Student: The target is a stretch of the mitochondrial Rho GTPase 1-A-like protein from Percomorphaceae, possibly one domain of it: PQLTCVSFLLQLKLSCIKALTRIFKITDLDNDGILNDNELNFFQRTCFNTPLAPQALEDVKNVVRRNMADGVKDNGLTLKGFLFLHTLFIQRGRHETTWTVLRRFGYDDDLELTQEYLFPM
The binder is an antibody Fv, and its starting sequences, heavy chain then light chain, are: VH: EVQLVESGGGLVQPGGSLRLSCAASGFTSGYYWTHWVRQAPGKGLEWVARIQGGGGIKRYADSVKGRFTISADTSKNTAYLQMNSLRAEDTAVYYCSRDYTQFIAILMVWGQGTLVTVSS VL: DIQMTQSPSSLSASVGDRVTITCRASQDDVLGVAWYQQKPGKAPKLLIYSSDILKSGVPSRFSGSRSGTDFTLTISSLQPEDFATYYCQQDRDDPWTFGQGTKVEIK
What does the site look like?

Tutor: It is mostly helical, with loops around target Asn49 to Leu52 and target Gly93 and Arg94. It mixes greasy residues (Phe48, Leu52, Val60, Phe89) with charged ones: Arg66, Arg92 and Arg94 are basic, Asp59 and Glu96 acidic. In the starting model, heavy-chain Phe103 lies against Leu52, Val60 and Phe89, while heavy-chain Asp99 forms a salt bridge with Arg94. On the light chain, Asp52 pairs with Arg66 and Tyr49 hydrogen-bonds to Asp59. Every structure and every effect on binding discussed here is computed from models, and none has been tested in the laboratory. Residues are numbered sequentially along each chain, and each trial is compared with the reference, the best design so far.

Student: Trial 1 takes light-chain arginine 92 to tyrosine. Arg92 is in CDR-L3 and makes only slight contact with target Leu10, Gln91, Arg92 and Gly93. Does an aromatic ring do better?

Tutor: The replacement is computed to be unfavorable, so the reference stays as it was. The model settles on no reliable placement for Tyr92, so there are no new contacts to read, and the old ones are too slight to explain the loss.

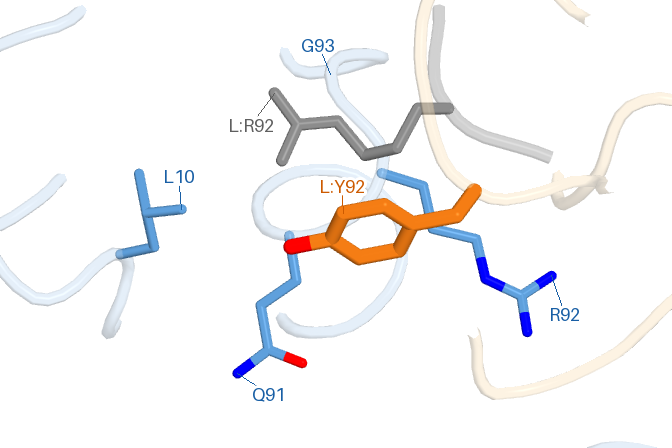
Light-chain arginine 92 to tyrosine, with the old side chain in gray, the new one in orange and target Leu10, Gln91, Arg92 and Gly93 in blue. These views use one predicted model apiece and draw its polar contacts as dashes; the text goes by what most predictions agree on, which may be fewer bonds.

Student: Trial 2 takes light-chain tyrosine 49 to aspartate. This framework residue hydrogen-bonds to target Asp59 and rests against Asp59 and Val63. What does a short acid do there?

Tutor: It is computed to be unfavorable, and Tyr49 stays. The new pose is again unreliable. A likely reason is charge: an aspartate here would face target Asp59, another acid, and would give up the ring that covers Val63.

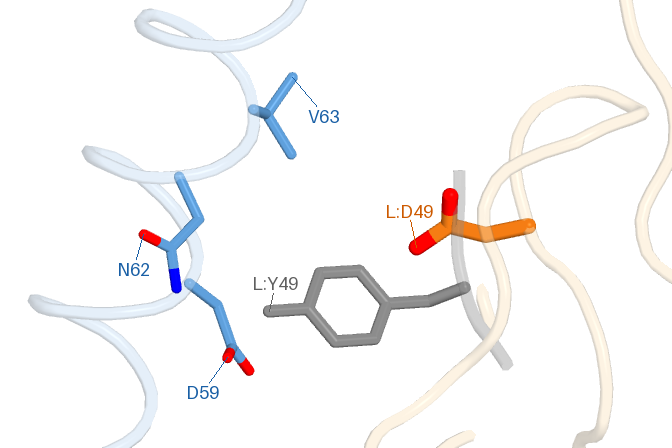
Light-chain tyrosine 49 to aspartate, near target Asp59, Asn62 and Val63.

Student: In trial 3, heavy-chain glutamine 52 goes to tyrosine. Gln52, in CDR-H2, only grazes target Phe48 and Glu96.

Tutor: This one is computed to be favorable, and Tyr52 joins the reference. The new side chain lies along target Glu96 and hydrogen-bonds to Thr100. Nearby, heavy-chain Tyr31 now reaches Thr100, and heavy-chain Trp33 touches Glu96 and hydrogen-bonds to Thr97. Tyrosine probably helps by being large enough to cover this surface while keeping a polar hydroxyl.

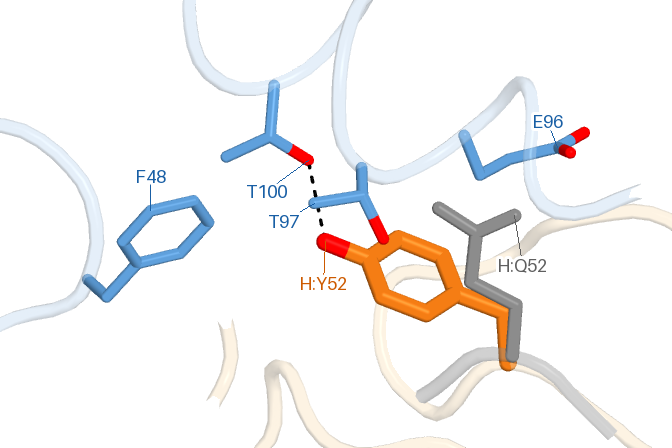
Heavy-chain glutamine 52 to tyrosine, with the old binder laid onto the new pose, near target Phe48, Glu96, Thr97 and Thr100.

Student: Trial 4 combines three replacements: heavy-chain tryptophan 33 to tyrosine, light-chain aspartate 94 to glycine and light-chain tryptophan 96 to aspartate. What do the old residues do?

Tutor: Heavy-chain Trp33, in CDR-H1, rests against target Arg94 and Glu96 and hydrogen-bonds to Thr97. In CDR-L3, Asp94 has no steady target contact and Trp96 lightly meets Arg94. Together the three are computed to be favorable, and all are carried forward. Tyr33 keeps its place against Arg94 and Glu96 and hydrogen-bonds to both the side chain and the backbone of Glu96. Light-chain Asp96 forms a salt bridge with Arg94, a natural match of opposite charges. Gly94 still touches nothing steadily. The trial cannot say which replacement deserves the credit.

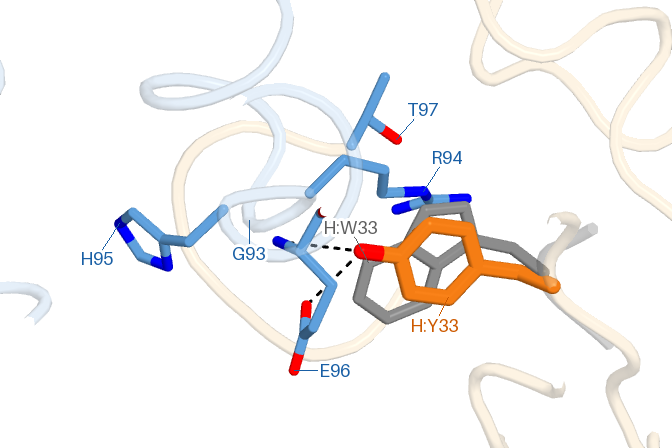
Heavy-chain tryptophan 33 to tyrosine, near target Gly93, Arg94, His95, Glu96 and Thr97.

Student: Trial 5 takes heavy-chain phenylalanine 103 to leucine. Phe103, in CDR-H3, sits among target Phe43, Leu52, Val60 and Phe89. Isn't that a good home for an aromatic ring?

Tutor: It looks like one, yet leucine is computed to be favorable and enters the reference. Leu103 still lies against Val60 and Phe89, now touches Gln44, and gives up Phe43 and Leu52. Light-chain Ser56 gains contact with target Gln55, and light-chain Asp91 moves its salt bridge from target Arg92 to Arg94. Perhaps the smaller greasy side chain fits this spot more easily, though the contacts alone do not prove it.

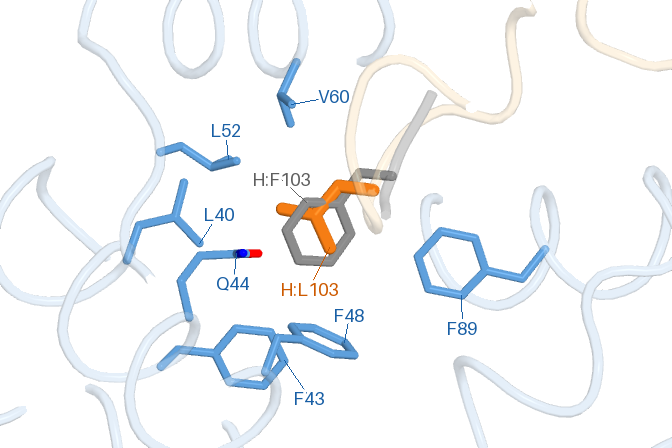
Heavy-chain phenylalanine 103 to leucine, near target Leu40, Phe43, Gln44, Phe48, Leu52, Val60 and Phe89.

Student: Trial 6 makes three replacements: heavy-chain glycine 30 to aspartate, heavy-chain isoleucine 104 to leucine and light-chain aspartate 91 to glutamate. Gly30 has no steady target contact, Ile104 rests on target Asp59 and Val63, and Asp91 pairs with Arg94.

Tutor: The set is computed to be neither favorable nor unfavorable, so the reference is unchanged. Asp30 finds no steady partner. Leu104 keeps the old contacts and adds Val60, while Glu91 pairs with target Arg92 instead of Arg94. These are like-for-like swaps in character, greasy for greasy and acid for acid, which may be why little changes.

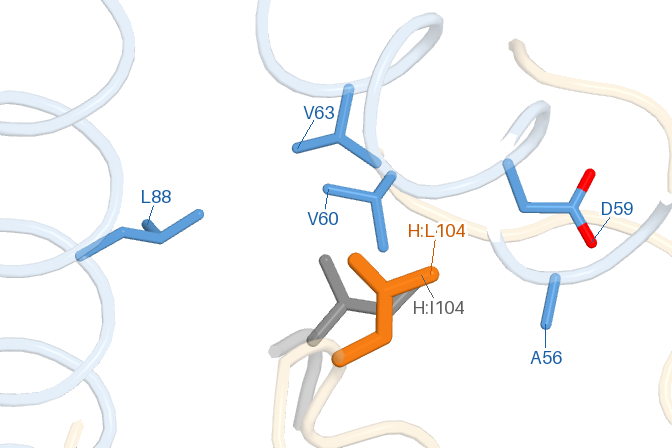
Heavy-chain isoleucine 104 to leucine, near target Ala56, Asp59, Val60, Val63 and Leu88.

Student: Trial 7 brings in bulk: heavy-chain glutamine 102 to phenylalanine, light-chain aspartate 29 to tryptophan and light-chain leucine 31 to tryptophan. What is being replaced?

Tutor: Heavy-chain Gln102 hydrogen-bonds to target Gln44 and lies against Phe48. Light-chain Asp29 has no steady contact, and Leu31 only skims Asn67, Leu88 and Arg92. The combination is computed to be unfavorable and is not kept. Phe102 does reach Phe43, Gln44, Phe48 and Phe89, and Trp31 meets Phe84, Leu88, Gln91 and Arg92. But the Gln44 hydrogen bond goes, and heavy-chain Tyr100 loses its hold on Asp59. Added greasy contact may not repay those polar losses, though the three effects cannot be separated.

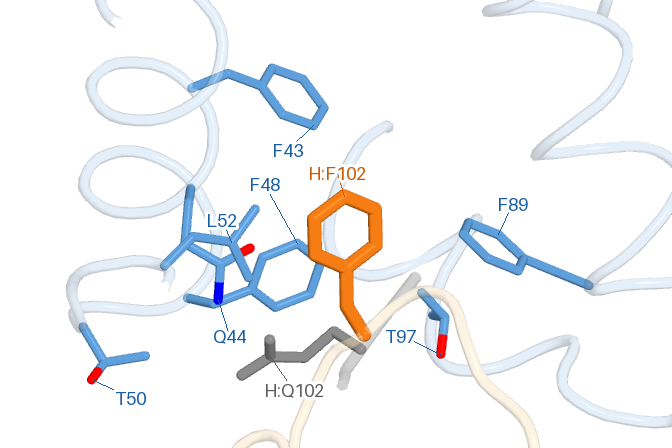
Heavy-chain glutamine 102 to phenylalanine, near target Phe43, Gln44, Phe48, Thr50, Leu52, Phe89 and Thr97.

Student: Trial 8 takes light-chain proline 95 to threonine, at a CDR-L3 position with no steady target contact. Does it matter?

Tutor: Hardly: it is computed to be about neutral, and Pro95 stays. Thr95 touches nothing steadily either. Neighboring light-chain Gly94 gains a backbone hydrogen bond with target Arg92, while heavy-chain Leu103 loses touch with Gln44. A side chain that faces no target residue probably has little direct say.

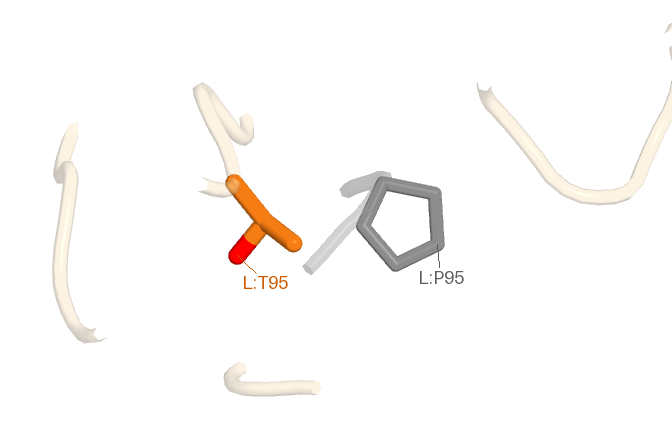
Light-chain proline 95 to threonine, with the old binder laid onto the new pose and no target residue close enough to be drawn.

Student: Trial 9 has heavy-chain threonine 28 to glycine, light-chain serine 56 to aspartate and light-chain aspartate 91 to glutamine. Thr28 brushes target Asn49, Ser56 rests on Gln55, and Asp91 holds its salt bridge with Arg94.

Tutor: Together they are computed to be unfavorable, and the reference stands. Gly28 has no steady contact and Asp56 still rests on Gln55. Gln91 lies against target Arg92 but, being uncharged, cannot form a salt bridge. Heavy-chain Ser29 also loses its hydrogen bond to the backbone of Phe48. The lost charge pairing is a plausible contributor, not an isolated cause.

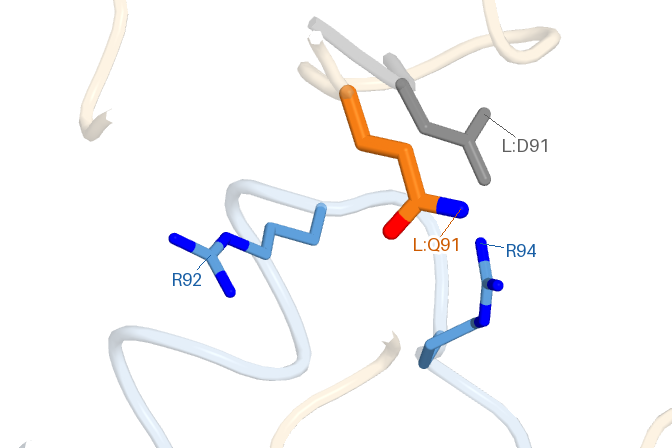
Light-chain aspartate 91 to glutamine, near target Arg92 and Arg94.

Student: Trial 10 takes heavy-chain tyrosine 52 back to glutamine. Tyr52 currently covers target Glu96 and hydrogen-bonds to Thr100. Is it still needed, now that its surroundings have changed?

Tutor: Apparently so: the reversal is computed to be strongly unfavorable, and Tyr52 stays. Gln52 still touches Glu96 but loses the Thr100 hydrogen bond. Heavy-chain Tyr31 shifts from Thr100 to Thr97, and hydrogen bonds from heavy-chain Ser29 and Tyr33 to the target backbone disappear. The likely reason mirrors trial 3, since glutamine lacks tyrosine's broad ring.

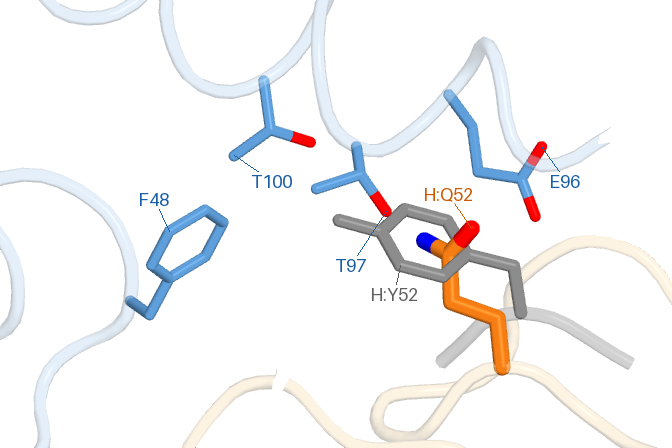
Heavy-chain tyrosine 52 to glutamine, near target Phe48, Glu96, Thr97 and Thr100.

Student: Trial 11 takes heavy-chain tyrosine 52 to isoleucine, heavy-chain leucine 103 back to phenylalanine and light-chain aspartate 93 to glycine. Tyr52 has the contacts just described, Leu103 lies on target Gln44, Val60 and Phe89, and Asp93 lightly meets Gly93 and His95.

Tutor: The trio is computed to be strongly unfavorable, so none is kept. Ile52 touches Glu96 but cannot hydrogen-bond to Thr100 through its side chain. Phe103 gathers more greasy neighbors, namely Phe43, Leu52, Val60, Leu85 and Phe89, and Gly93 has no steady contact. Losing the polar part of Tyr52 may contribute, but the blame cannot be divided from this trial.

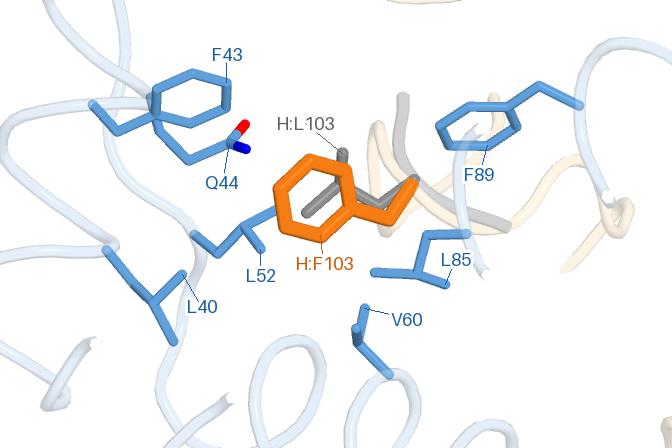
Heavy-chain leucine 103 to phenylalanine, near target Leu40, Phe43, Gln44, Leu52, Val60, Leu85 and Phe89.

Student: Trial 12 has heavy-chain tyrosine 31 to phenylalanine, heavy-chain aspartate 99 to lysine and light-chain arginine 92 to leucine. What is at stake?

Tutor: Tyr31 rests on target Phe48, Thr100 and Arg104 and hydrogen-bonds to Arg104. Asp99 forms a salt bridge with Arg94, and light-chain Arg92 just grazes Gln91. The set is computed to be strongly unfavorable, and the reference is kept. No reliable pose emerges, so new contacts cannot be described. Lysine 99 would put a positive charge near positive Arg94, a likely problem, although the other two replacements may share in the loss.

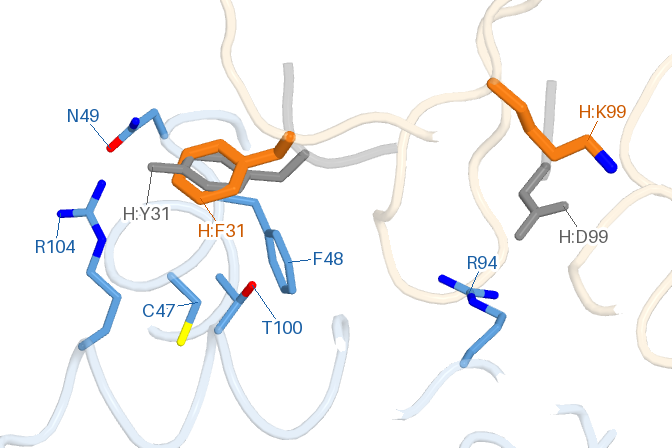
Heavy-chain tyrosine 31 to phenylalanine and aspartate 99 to lysine, near target Cys47, Phe48, Asn49, Arg94, Thr100 and Arg104.

Student: Trial 13 takes heavy-chain histidine 35 to tyrosine. His35, in CDR-H1, makes slight contact with target Arg94.

Tutor: It is computed to be unfavorable, and His35 stays. Oddly, Tyr35 gains a hydrogen bond to Arg94, and light-chain Asp91 pairs with target Arg92. The contacts do not explain the result, which is a reminder that a new hydrogen bond does not guarantee a better prediction.

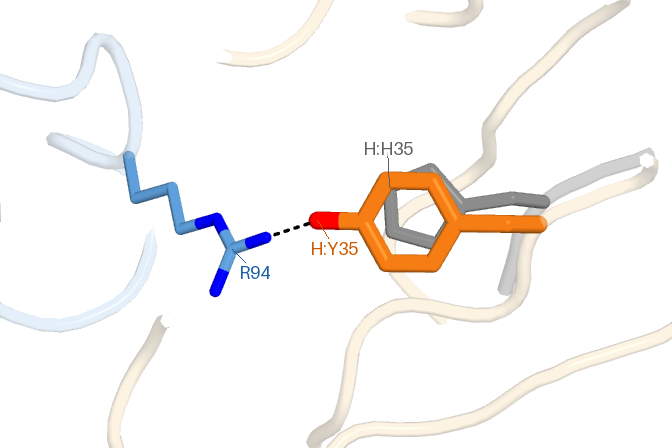
Heavy-chain histidine 35 to tyrosine, near target Arg94.

Student: Trial 14 has heavy-chain glutamine 102 to methionine, heavy-chain leucine 103 to phenylalanine and light-chain glycine 32 to isoleucine. Gln102 hydrogen-bonds to target Gln44 and touches Phe48, Leu103 has its usual greasy contacts, and Gly32 grazes Arg92.

Tutor: Together they are computed to be strongly unfavorable, and the reference holds. Met102 touches Gln44 and Phe48 without the hydrogen bond. Phe103 meets Leu52, Val60 and Phe89, and Ile32 reaches Leu88 and Arg92. Heavy-chain Tyr100 again loses Asp59. Lost polar contacts are a reasonable suspicion, but no single replacement can be blamed.

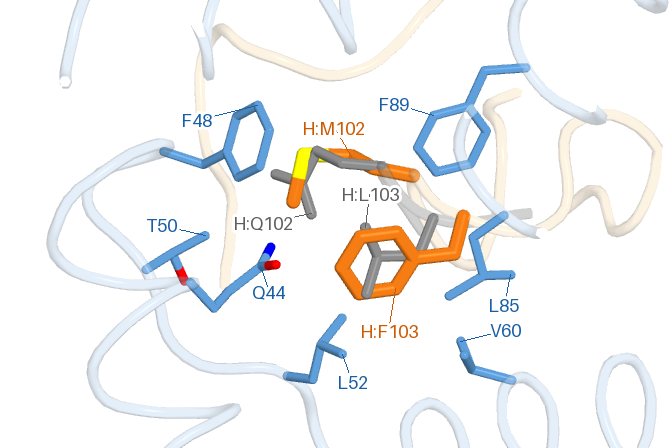
Heavy-chain leucine 103 to phenylalanine and glutamine 102 to methionine, near target Gln44, Phe48, Thr50, Leu52, Val60, Leu85 and Phe89.

Student: Trial 15 tries light-chain aspartate 93 to glycine by itself. Asp93 makes only faint contact with target Gly93 and His95.

Tutor: Alone, it is computed to be roughly neutral, and Asp93 stays. Gly93 makes similarly faint contact with target Gln91, Arg92 and Gly93, while light-chain Asp91 switches its salt bridge from Arg94 to Arg92. With so little contact to lose, a small effect is unsurprising. It also suggests that this replacement is not the main trouble in trial 11.

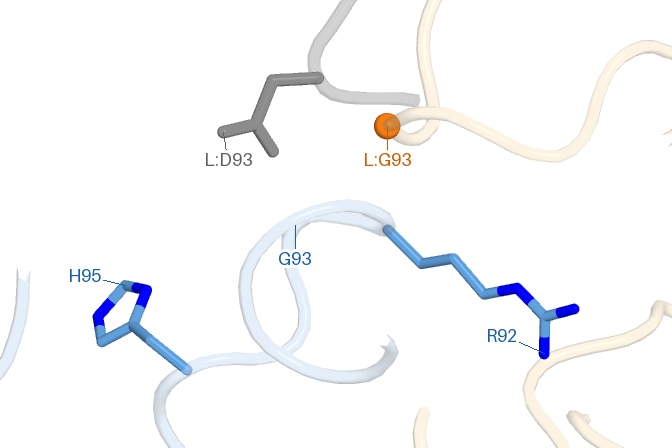
Light-chain aspartate 93 to glycine, near target Arg92, Gly93 and His95.

Student: Trial 16 takes light-chain glycine 32 to glutamate. Gly32, in CDR-L1, only skims target Arg92. Shouldn't an acid beside an arginine help?

Tutor: The expected salt bridge with Arg92 does form, along with a hydrogen bond to Asn67, yet the replacement is computed to be strongly unfavorable. Gly32 remains. The contacts do not account for this. One possibility is that a large side chain is poorly tolerated where glycine sits.

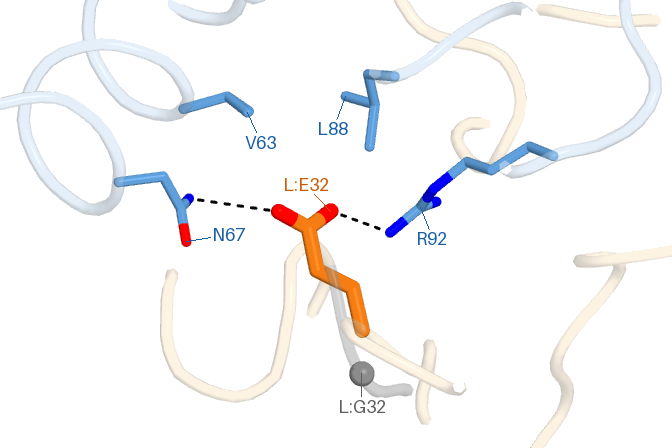
Light-chain glycine 32 to glutamate, near target Val63, Asn67, Leu88 and Arg92.

Student: Trial 17 takes heavy-chain tyrosine 100 to histidine. Tyr100, in CDR-H3, rests on target Ala56 and Asp59 and hydrogen-bonds to Asp59.

Tutor: It is computed to be unfavorable, and Tyr100 stays. His100 has no steady target contact, so both the packing and the hydrogen bond are gone. The smaller ring probably does not fill the same space.

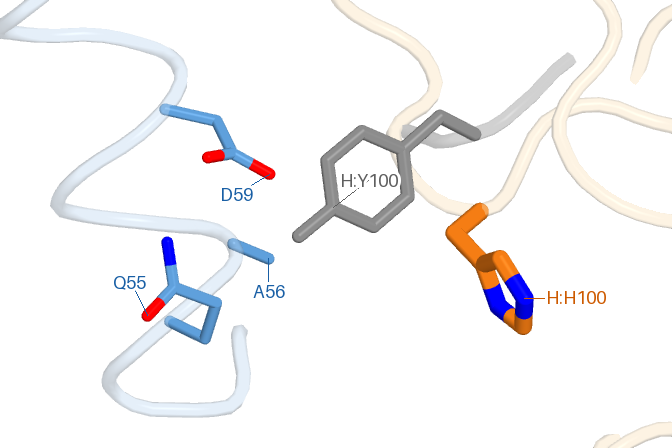
Heavy-chain tyrosine 100 to histidine, near target Gln55, Ala56 and Asp59.

Student: Which design is the overall best, then?

Tutor: The reference set in trial 5, predicted to be far better than the start. It carries heavy-chain Tyr33, Tyr52 and Leu103 and light-chain Gly94 and Asp96: VH: EVQLVESGGGLVQPGGSLRLSCAASGFTSGYYYTHWVRQAPGKGLEWVARIYGGGGIKRYADSVKGRFTISADTSKNTAYLQMNSLRAEDTAVYYCSRDYTQLIAILMVWGQGTLVTVSS VL: DIQMTQSPSSLSASVGDRVTITCRASQDDVLGVAWYQQKPGKAPKLLIYSSDILKSGVPSRFSGSRSGTDFTLTISSLQPEDFATYYCQQDRDGPDTFGQGTKVEIK

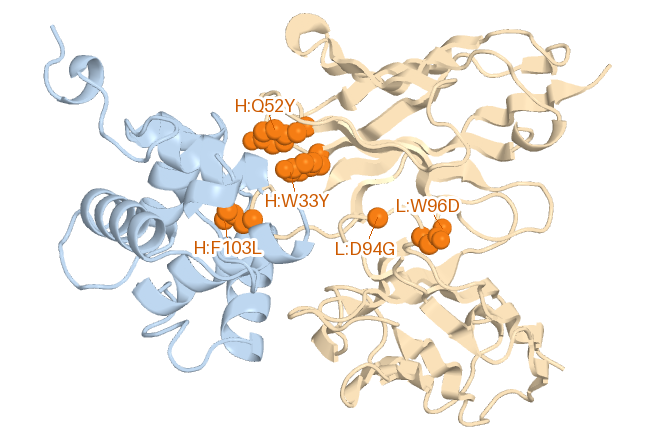
The whole final complex, with the target in pale blue, the binder in pale orange and the side chains that differ from the start as orange spheres.

Student: What does this target want from a binder?

Tutor: The predictions favor tyrosine at heavy-chain 52, where a ring with a hydroxyl serves target Glu96 and Thr100; this is the best-supported lesson, since glutamine does worse in both directions. They also favor tyrosine at heavy-chain 100 and light-chain 49, both beside target Asp59. At heavy-chain 103 they favor a greasy side chain, with leucine ahead of phenylalanine in the one direct comparison.

Around target Arg92 and Arg94, acids look suitable at heavy-chain 99 and light-chain 91 and 96, but those positions changed only in combinations, so that advice is softer. The same caution covers tyrosine at heavy-chain 33 and glutamine at heavy-chain 102.

The predictions advise against an acid facing Asp59 at light-chain 49, glutamate at light-chain 32, and tyrosine at heavy-chain 35 or light-chain 92. Light-chain 93 and 95 seem tolerant of the single replacements tried. Above all, extra contacts are not enough: several replacements gain them and are still predicted to bind less well.